Nanobody changes against a surfactant protein D-like target

The target is pulmonary surfactant-associated protein D-like, from Gigantopelta aegis, and the binder is a nanobody.

Target sequence: MRLNRSNLCIKLFVKRKSLDDARRSCSQTSARLVVLDTEEKNTDVGEYIKGTKDTATYLIGLTDVKEEGRFVWENGKDVVFSNWYNSQPDDNTGKNCVVFFPTTYQWYNYPCTDQKYICEKRF

Starting nanobody: QVQLQESGGGVVGPGGSLRLACAFSGRTDGILYLAWFRQTPGEERDFVAAIYKRKGSTSYGDFVEGRFTITRDNAKNTVNLQMNFLKPEDTADYYCAAYARGESGRAEFYWGQGTQVTVSS

Co-folded model of the target and the binder:
């Protein structure tokens, strides 16, 4: 899917992978785990997944693996725009990944276990 | 809610220095990080610097290029921005912000009212 106004393409991957495996999967096509740094981009991704009728969560490119409690995007930037689910992010030290909830377009922190994931590539 | 008040803005010549301060008060236990942003009229806010509450890690916008330093004084509940080698392009309103949990428990930004920095030749 091509995102409006950004010259980005996204691809949904329904085969579940860990954070490290999902990163490697994205990198094979010169992509990265998706960076949802604007409200428009967050909404566009949500609407695309909603169109597929998939209600499962998807891993996005936001983690605190380097420093607990400090969430950083795959492009190295700190969070500026955010769309957390209520009570998120919580303080659990075992939840270093972030998943996208396609029914509400919100995020919550989650263990870095196998998940569906979203890659993005700039053209 | 957390409340934020900036001070220290003013007029300075090119190459000069200013030190901005931000006092934060109210509900501070949910703060994840404190930050400075800047804004010129008609533009979106630009990220300047952040300092994380837990470990004091810092982050800077690309345009800072080592000229600014963010620090925190926990005893005084302040966060400061030391700005050196100022350029006319640094002219903007500077906003203190806290990224903190609100009533819903989700993290979001809370903003001060801003302080003007003008760099004129």
């Amino acid at each position: 899917m091509r995102l409006n106004r950004s010259n980005l393409c996204i691809k949904l991957f329904v085969k579940r992978k860990s954070l490290d495996d999902a990163r490697r999967s994205c990198s094979q096509t010169s992509a990265r785990l998706v960076v949802l740094d604007t409200e428009e981009k967050n909404t566009d991704v949500g609407e695309y997944i909603k169109g597929t009728k998939d209600t499962a969560t998807y891993l996005i490119g936001l983690t605190d693996v380097k420093e607990e409690g400090r969430f950083v995007w795959e492009n190295g930037k700190d969070v500026v725009f955010s769309n957390w689910y209520n009570s998120q992010p919580d303080d659990n030290t075992g939840k270093n990944c972030v998943v996208f909830f396609p029914t509400t377009y919100q995020w919550y922190n989650y263990p870095c276990t196998d998940q569906k994931y979203i890659c993005e590539k700039r053209f | 809610q957390v409340q934020l008040q900036e001070s220290g803005g003013g007029v300075v010549g090119p190459g000069g220095s200013l030190r901005l301060a931000c006092a934060f008060s109210g509900r501070t236990d949910g703060i994840l990080y404190l930050a400075w942003f800047r804004q010129t009229p008609g533009e979106e806010r630009d990220f300047v610097a952040a300092i994380y509450k837990r470990k004091g890690s810092t982050s800077y916008g690309d345009f800072v290029e080592g000229r600014f330093t963010i620090t925190r004084d926990n005893a005084k509940n302040t966060v400061n921005l030391q700005m050196n080698f100022l350029k006319p392009e640094d002219t903007a309103d500077y906003y203190c912000a806290a990224y903190a949990r609100g009533e819903s428990g989700r993290a979001e930004f809370y903003w001060g009212q801003g302080t003007q920095v003008t760099v004129s030749s």

Nothing here was measured: the structures are models, and the effect of each change was worked out by comparing how a structure prediction model scored the interface with and without it.

1. The first mutant carried Y52Q, in CDR2 of the nanobody. It is expected to be a weaker binder than the starting design, which therefore remained the baseline. In the baseline model, Y52 lay against the target's R70 and D78 and also formed a hydrogen bond with D78. With Q52, the model could not settle on a placement it trusted, so no replacement contacts can be read. Glutamine is polar enough to form hydrogen bonds but has no aromatic ring, and the loss of that ring is a likely reason for the drop.

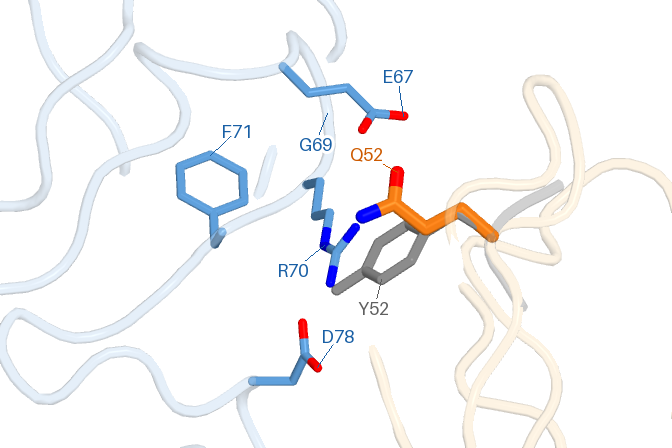
Y52Q laid onto the earlier design's pose, with the old side chain in gray, the new one in orange and the target's residues, including R70 and D78, in blue. Each close-up shows one of several predicted models, with close polar atoms joined by dashes; the text follows the consensus of the predictions, so the two can differ.

2. The next mutant carried D29S, in CDR1. The modelled interaction stayed about as strong as before, and the starting design was kept as the baseline. Neither D29 nor S29 had a steady contact with the target. The change removed a negative charge and shortened the side chain, but at a position that did not touch the target in the model. That probably explains why so little happened.

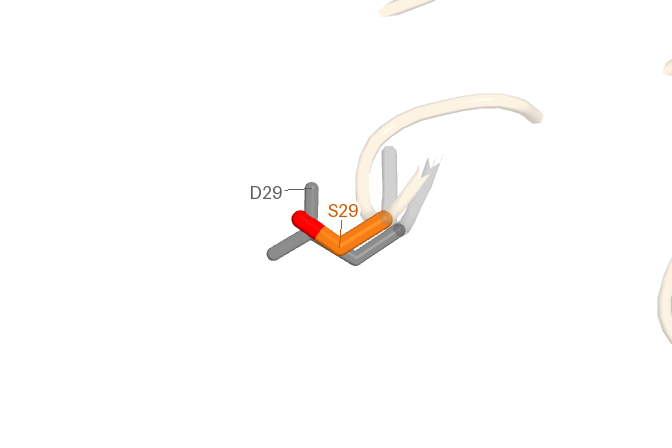
D29S, with no target residue close enough to be drawn.

3. This mutant carried F109L, near the end of CDR3. It came out far ahead in the prediction, so L109 was carried forward in the new baseline. Before the change, F109 rested on the target's V80, and afterwards L109 rested on the same valine. Both side chains are greasy, as is valine, but leucine is smaller and has no ring. It may simply suit the space beside V80 better, though the contacts, being the same before and after, do not explain so large a gain.

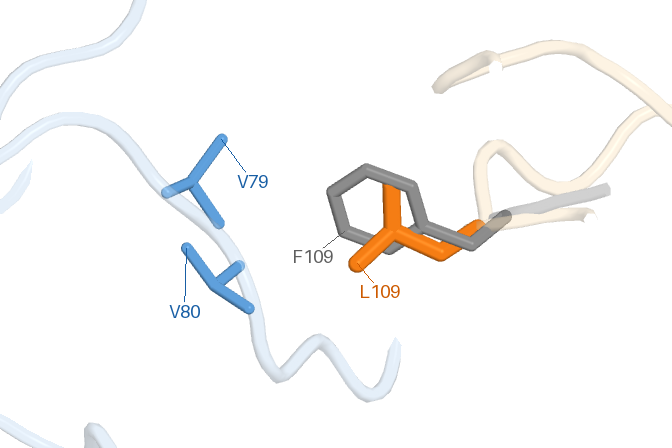
F109L beside the target's V79 and V80.

4. Y52Q was then tried again, this time on the baseline containing L109. Predicted affinity decreased sharply, and the baseline did not change. Y52 had kept its contacts with the target's R70 and D78, including the hydrogen bond to D78. Once more, the model found no trustworthy placement for the mutant with Q52. The better residue at position 109 had not made the tyrosine at 52 dispensable, which again suggests that an amide group is a poor substitute for an aromatic ring here.

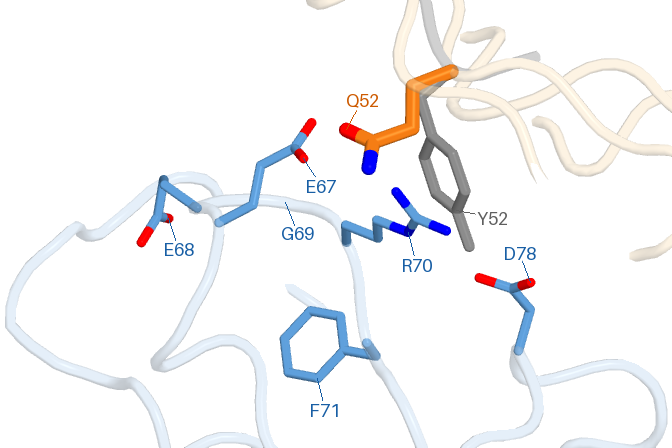
Y52Q laid onto the earlier design's pose, near the target's R70 and D78.

5. The next mutant carried R106L, in CDR3. It is expected to be a much weaker binder, and the baseline stood. In the baseline, R106 lay against the target's W84, and its side chain formed hydrogen bonds with N83 and with the backbone of W84. No reliable placement emerged for the mutant, so its contacts are unknown. Leucine can offer a greasy surface to a tryptophan, but it has no charge and cannot form hydrogen bonds through its side chain. Losing those abilities probably cost the interface dearly.

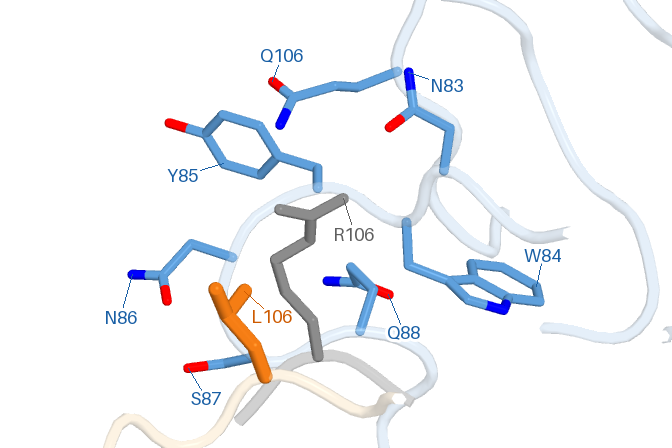
R106L near the target's N83, W84 and Y85.

6. Position 106 was changed again, this time with R106T. The modelled interface deteriorated badly, and the baseline kept its arginine. The contacts at stake were the same: the side chain of R106 against the target's W84, with hydrogen bonds to N83 and to the backbone of W84. The model again gave no dependable placement. Threonine can form hydrogen bonds, but it is much shorter than arginine and carries no charge, so it probably could not cover the same ground.

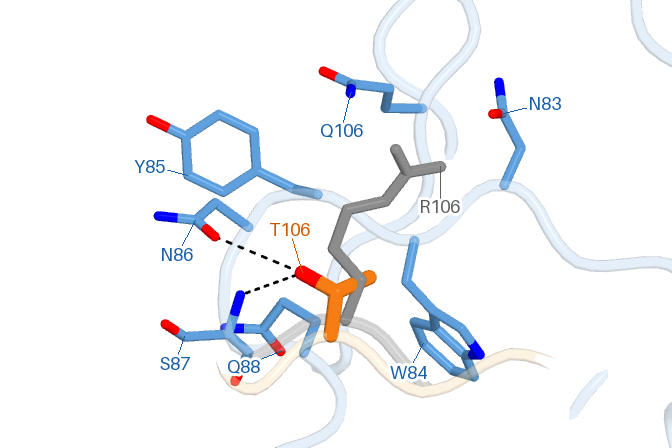
R106T near the target's N83, W84 and Y85.

7. This mutant carried Y52L, back in CDR2. It fell far behind in the prediction, and Y52 stayed in the baseline. The tyrosine had been lying against the target's R70 and D78 and sharing a hydrogen bond with D78. With L52, the model had no placement it could support. Leucine is greasy but not aromatic, and its side chain cannot form a hydrogen bond with the aspartate. As with glutamine, the missing ring is the simplest explanation.

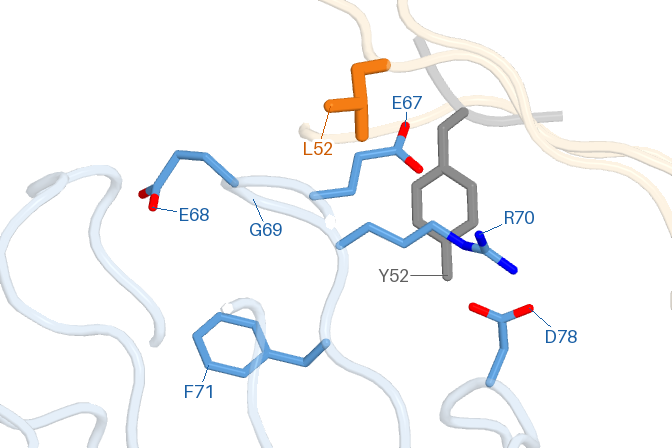
Y52L near the target's R70 and D78.

8. The next mutant carried L109Y, at the CDR3 position where the baseline now had leucine. The modelled interaction became much weaker, and L109 was retained. In the baseline, L109 rested on the target's V80. With Y109, the prediction no longer gave a confident placement. Tyrosine is bulkier than leucine and adds a polar hydroxyl group, and one or both of these features probably suited the surroundings of a greasy valine poorly.

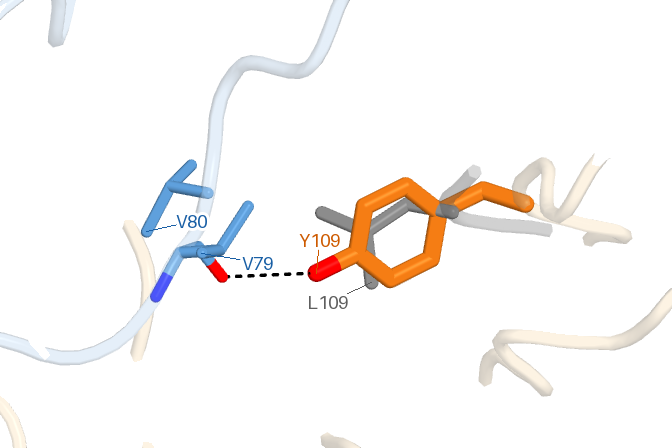
L109Y beside the target's V79 and V80.

9. This mutant carried L32Y, in CDR1. The modelled interaction got plainly stronger, and Y32 joined L109 in the new baseline. L32 had made only slight contact with the target's P89. Y32 lay against both G69 and P89 and formed a hydrogen bond with D91. A tyrosine offers a broad aromatic face as well as a hydroxyl group, so it could plausibly do two jobs where leucine had done little.

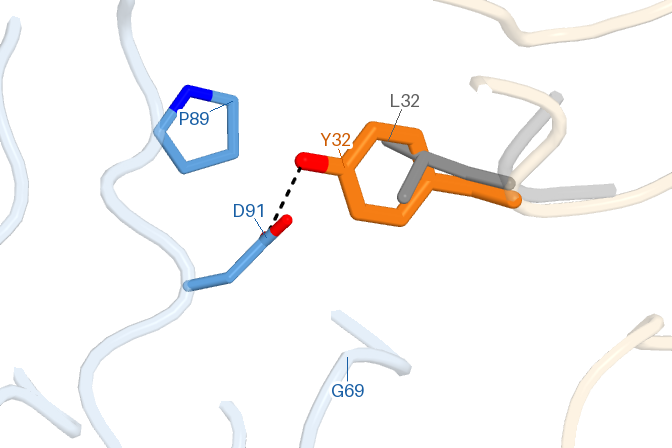
L32Y near the target's G69, P89 and D91.

10. The next mutant carried S104Y, in CDR3. Predicted affinity was essentially unchanged, and S104 stayed in the baseline. Residue 104 was joined to the target's S87 by a hydrogen bond between the two backbones, and that bond was present with either side chain. Elsewhere, the binder's R106 gained a hydrogen bond to the target's N86, with no clear benefit to the overall prediction. Because the contact at 104 runs through the backbone, the identity of the side chain probably mattered little.

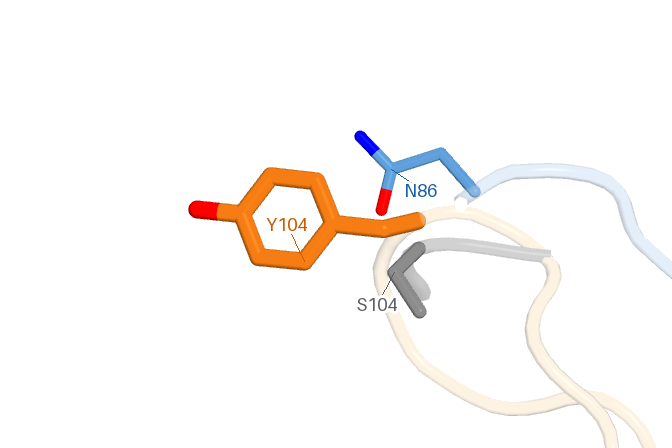
S104Y near the target's N86.

11. This mutant carried R106Q, in CDR3. It is expected to be a weaker binder, so R106 remained in the baseline. In the current baseline, the arginine lay against the target's W84, Y85 and N86. Q106 kept all three of those contacts and even gained a hydrogen bond to the backbone of W84. The listed contacts therefore do not explain the decline. One possibility is the loss of arginine's positive charge, which leucine and threonine had also lacked.

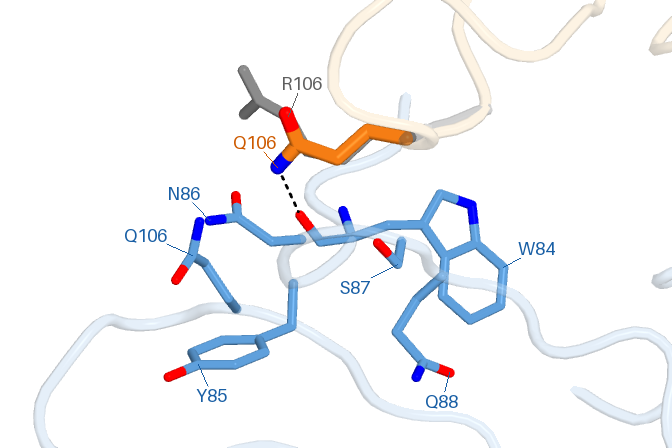
R106Q near the target's W84, Y85 and N86.

12. The next mutant carried E108T, also in CDR3. It came out behind in the prediction, and the baseline kept E108. Both the glutamate and the threonine made only marginal contact with the target's S82. The change replaced a longer, negatively charged side chain with a shorter, neutral one, but nothing in the modelled contacts shows why that should matter. The cause is best left open.

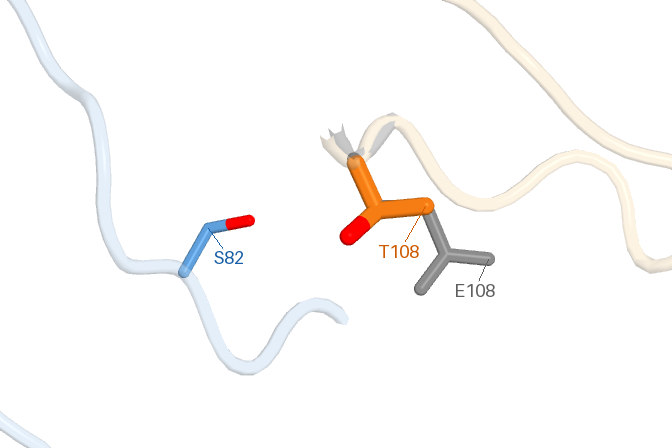
E108T near the target's S82.

13. This mutant carried T58S, in CDR2. The modelled interface became worse, and T58 was kept. In the baseline, the backbone of T58 formed a hydrogen bond with the target's R70. With S58, that bond was gone and only a slight contact with R70 remained, although the neighboring S57 of the binder gained a hydrogen bond to the same arginine. Serine is just one methyl group smaller than threonine. The lost backbone bond is a reasonable explanation for the decline, and the new bond at S57 apparently did not make up for it.

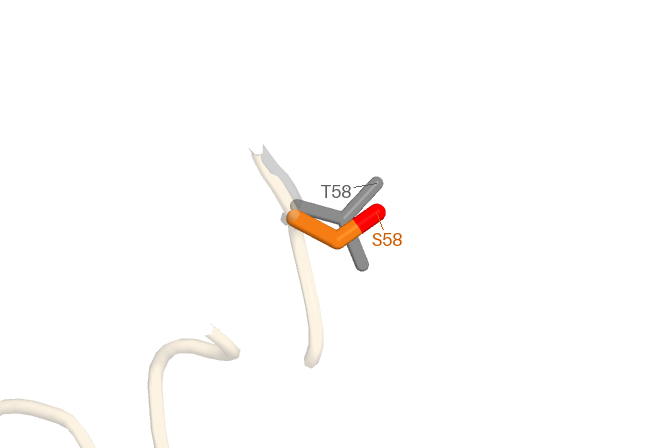
T58S, with no target residue close enough to be drawn.

14. The next mutant carried K55D, in CDR2. Predicted affinity fell steeply, and K55 stayed. In the baseline, the lysine lay against the target's E67, bringing a positive charge to a negative one. The mutant had no placement the model could trust. Aspartate is negatively charged, so it would be expected to repel E67 rather than attract it, and it is also shorter than lysine. The reversed charge is the likely reason for the loss.

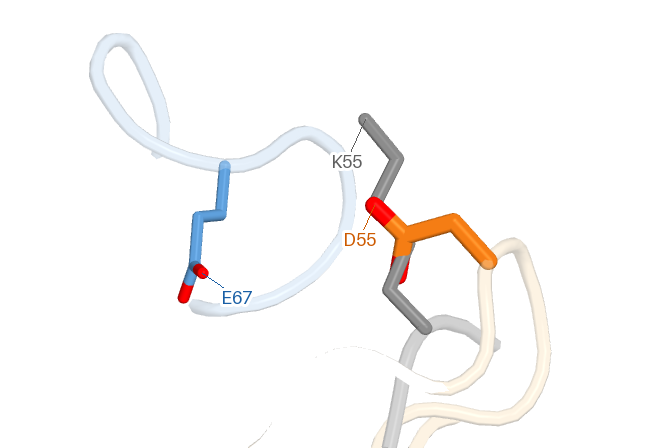
K55D near the target's E67.

15. This mutant carried Y32N, at the CDR1 position where the baseline now had tyrosine. It is expected to be a far weaker binder, and Y32 was retained. The tyrosine had lain against the target's G69 and P89 and formed a hydrogen bond with D91. N32 formed a hydrogen bond to the backbone of G69, but the other contacts were lost. The backbone hydrogen bond between the binder's T58 and the target's R70 disappeared too. Asparagine is polar but small and not aromatic, so it probably could not replace the surface that tyrosine had covered.

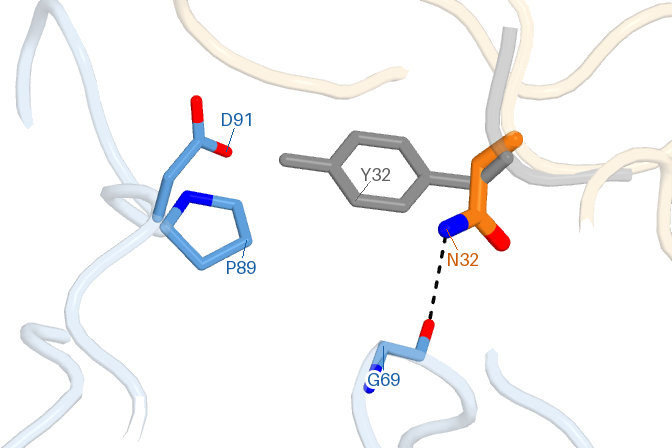
Y32N near the target's G69, P89 and D91.

16. The next mutant carried Y52M, in CDR2. The modelled interaction weakened greatly, and the baseline kept its tyrosine. Y52 still lay against the target's R70 and D78, with its hydrogen bond to D78. No dependable placement was found for M52. Methionine is long and flexible, but like glutamine and leucine it has no aromatic ring. That shared lack fits all of the results at this position.

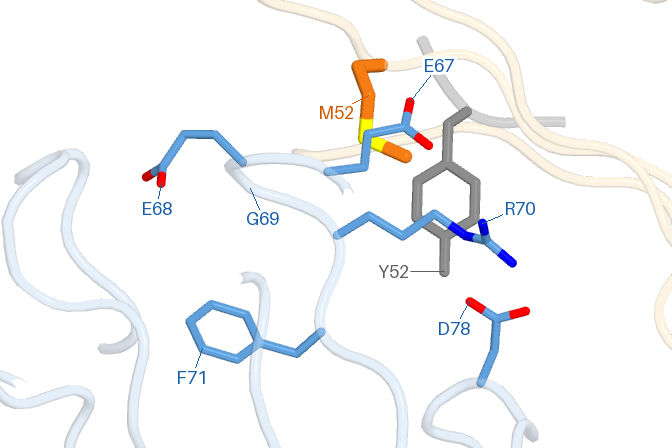
Y52M near the target's R70 and D78.

17. This mutant carried Y33L, in CDR1. It dropped far behind in the prediction, and Y33 stayed in place. In the baseline, the side chain of Y33 formed a hydrogen bond to the backbone of the target's V79. The model could not place the mutant with confidence. Leucine's side chain cannot form hydrogen bonds, so the loss of this one probably contributed to the fall.

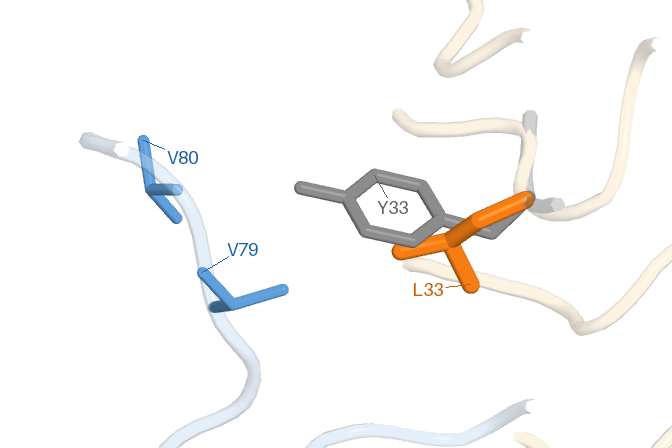
Y33L laid onto the earlier design's pose, near the target's V79 and V80.

The best design was therefore the baseline carrying F109L and L32Y. It is predicted to bind far more strongly than the starting nanobody, and its modelled interface is a confident one.

Final nanobody: QVQLQESGGGVVGPGGSLRLACAFSGRTDGIYYLAWFRQTPGEERDFVAAIYKRKGSTSYGDFVEGRFTITRDNAKNTVNLQMNFLKPEDTADYYCAAYARGESGRAELYWGQGTQVTVSS

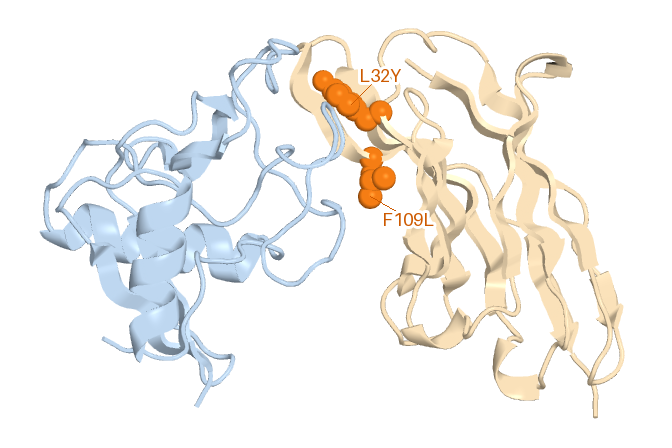
The whole final complex, with the target in pale blue, the binder in pale orange and the side chains that differ from the start shown as orange spheres.

What this target wants from a binder

The predictions favor a tyrosine at binder position 52, facing the target's R70 and D78. Glutamine, leucine and methionine all failed there, so neither polarity nor greasiness alone seems to be enough. They also favor tyrosine at 32, where it can reach G69, P89 and D91. Leucine did less at that position, and asparagine did much worse. At 33, tyrosine's hydrogen bond to the backbone of V79 appears worth keeping, though leucine was the only alternative tried.

Beside the target's V80, position 109 calls for a compact, greasy side chain. Leucine was predicted to be much better than phenylalanine, and tyrosine much worse than leucine. Near W84, position 106 favors arginine. Leucine, threonine and glutamine all lowered the prediction, and glutamine did so despite keeping its contacts, so a positive charge may matter as well as reach.

Opposite the target's E67, position 55 suits a positively charged lysine, and an acidic residue is best avoided. Threonine at 58 is favored over serine, perhaps because it helps preserve the backbone bond to R70. Glutamate at 108 is favored over threonine, for reasons the contacts do not show.

Not every position is so demanding. Position 29 made no steady contact and tolerated serine, while position 104, which holds the target's S87 through its backbone, accepted tyrosine without a clear gain or loss. Other modelled contacts were never tested by a change, among them R101 with D91, D62 with K77, and Y99 with V79, S82 and W84. It would be prudent to keep them, but how much each one contributes remains unknown.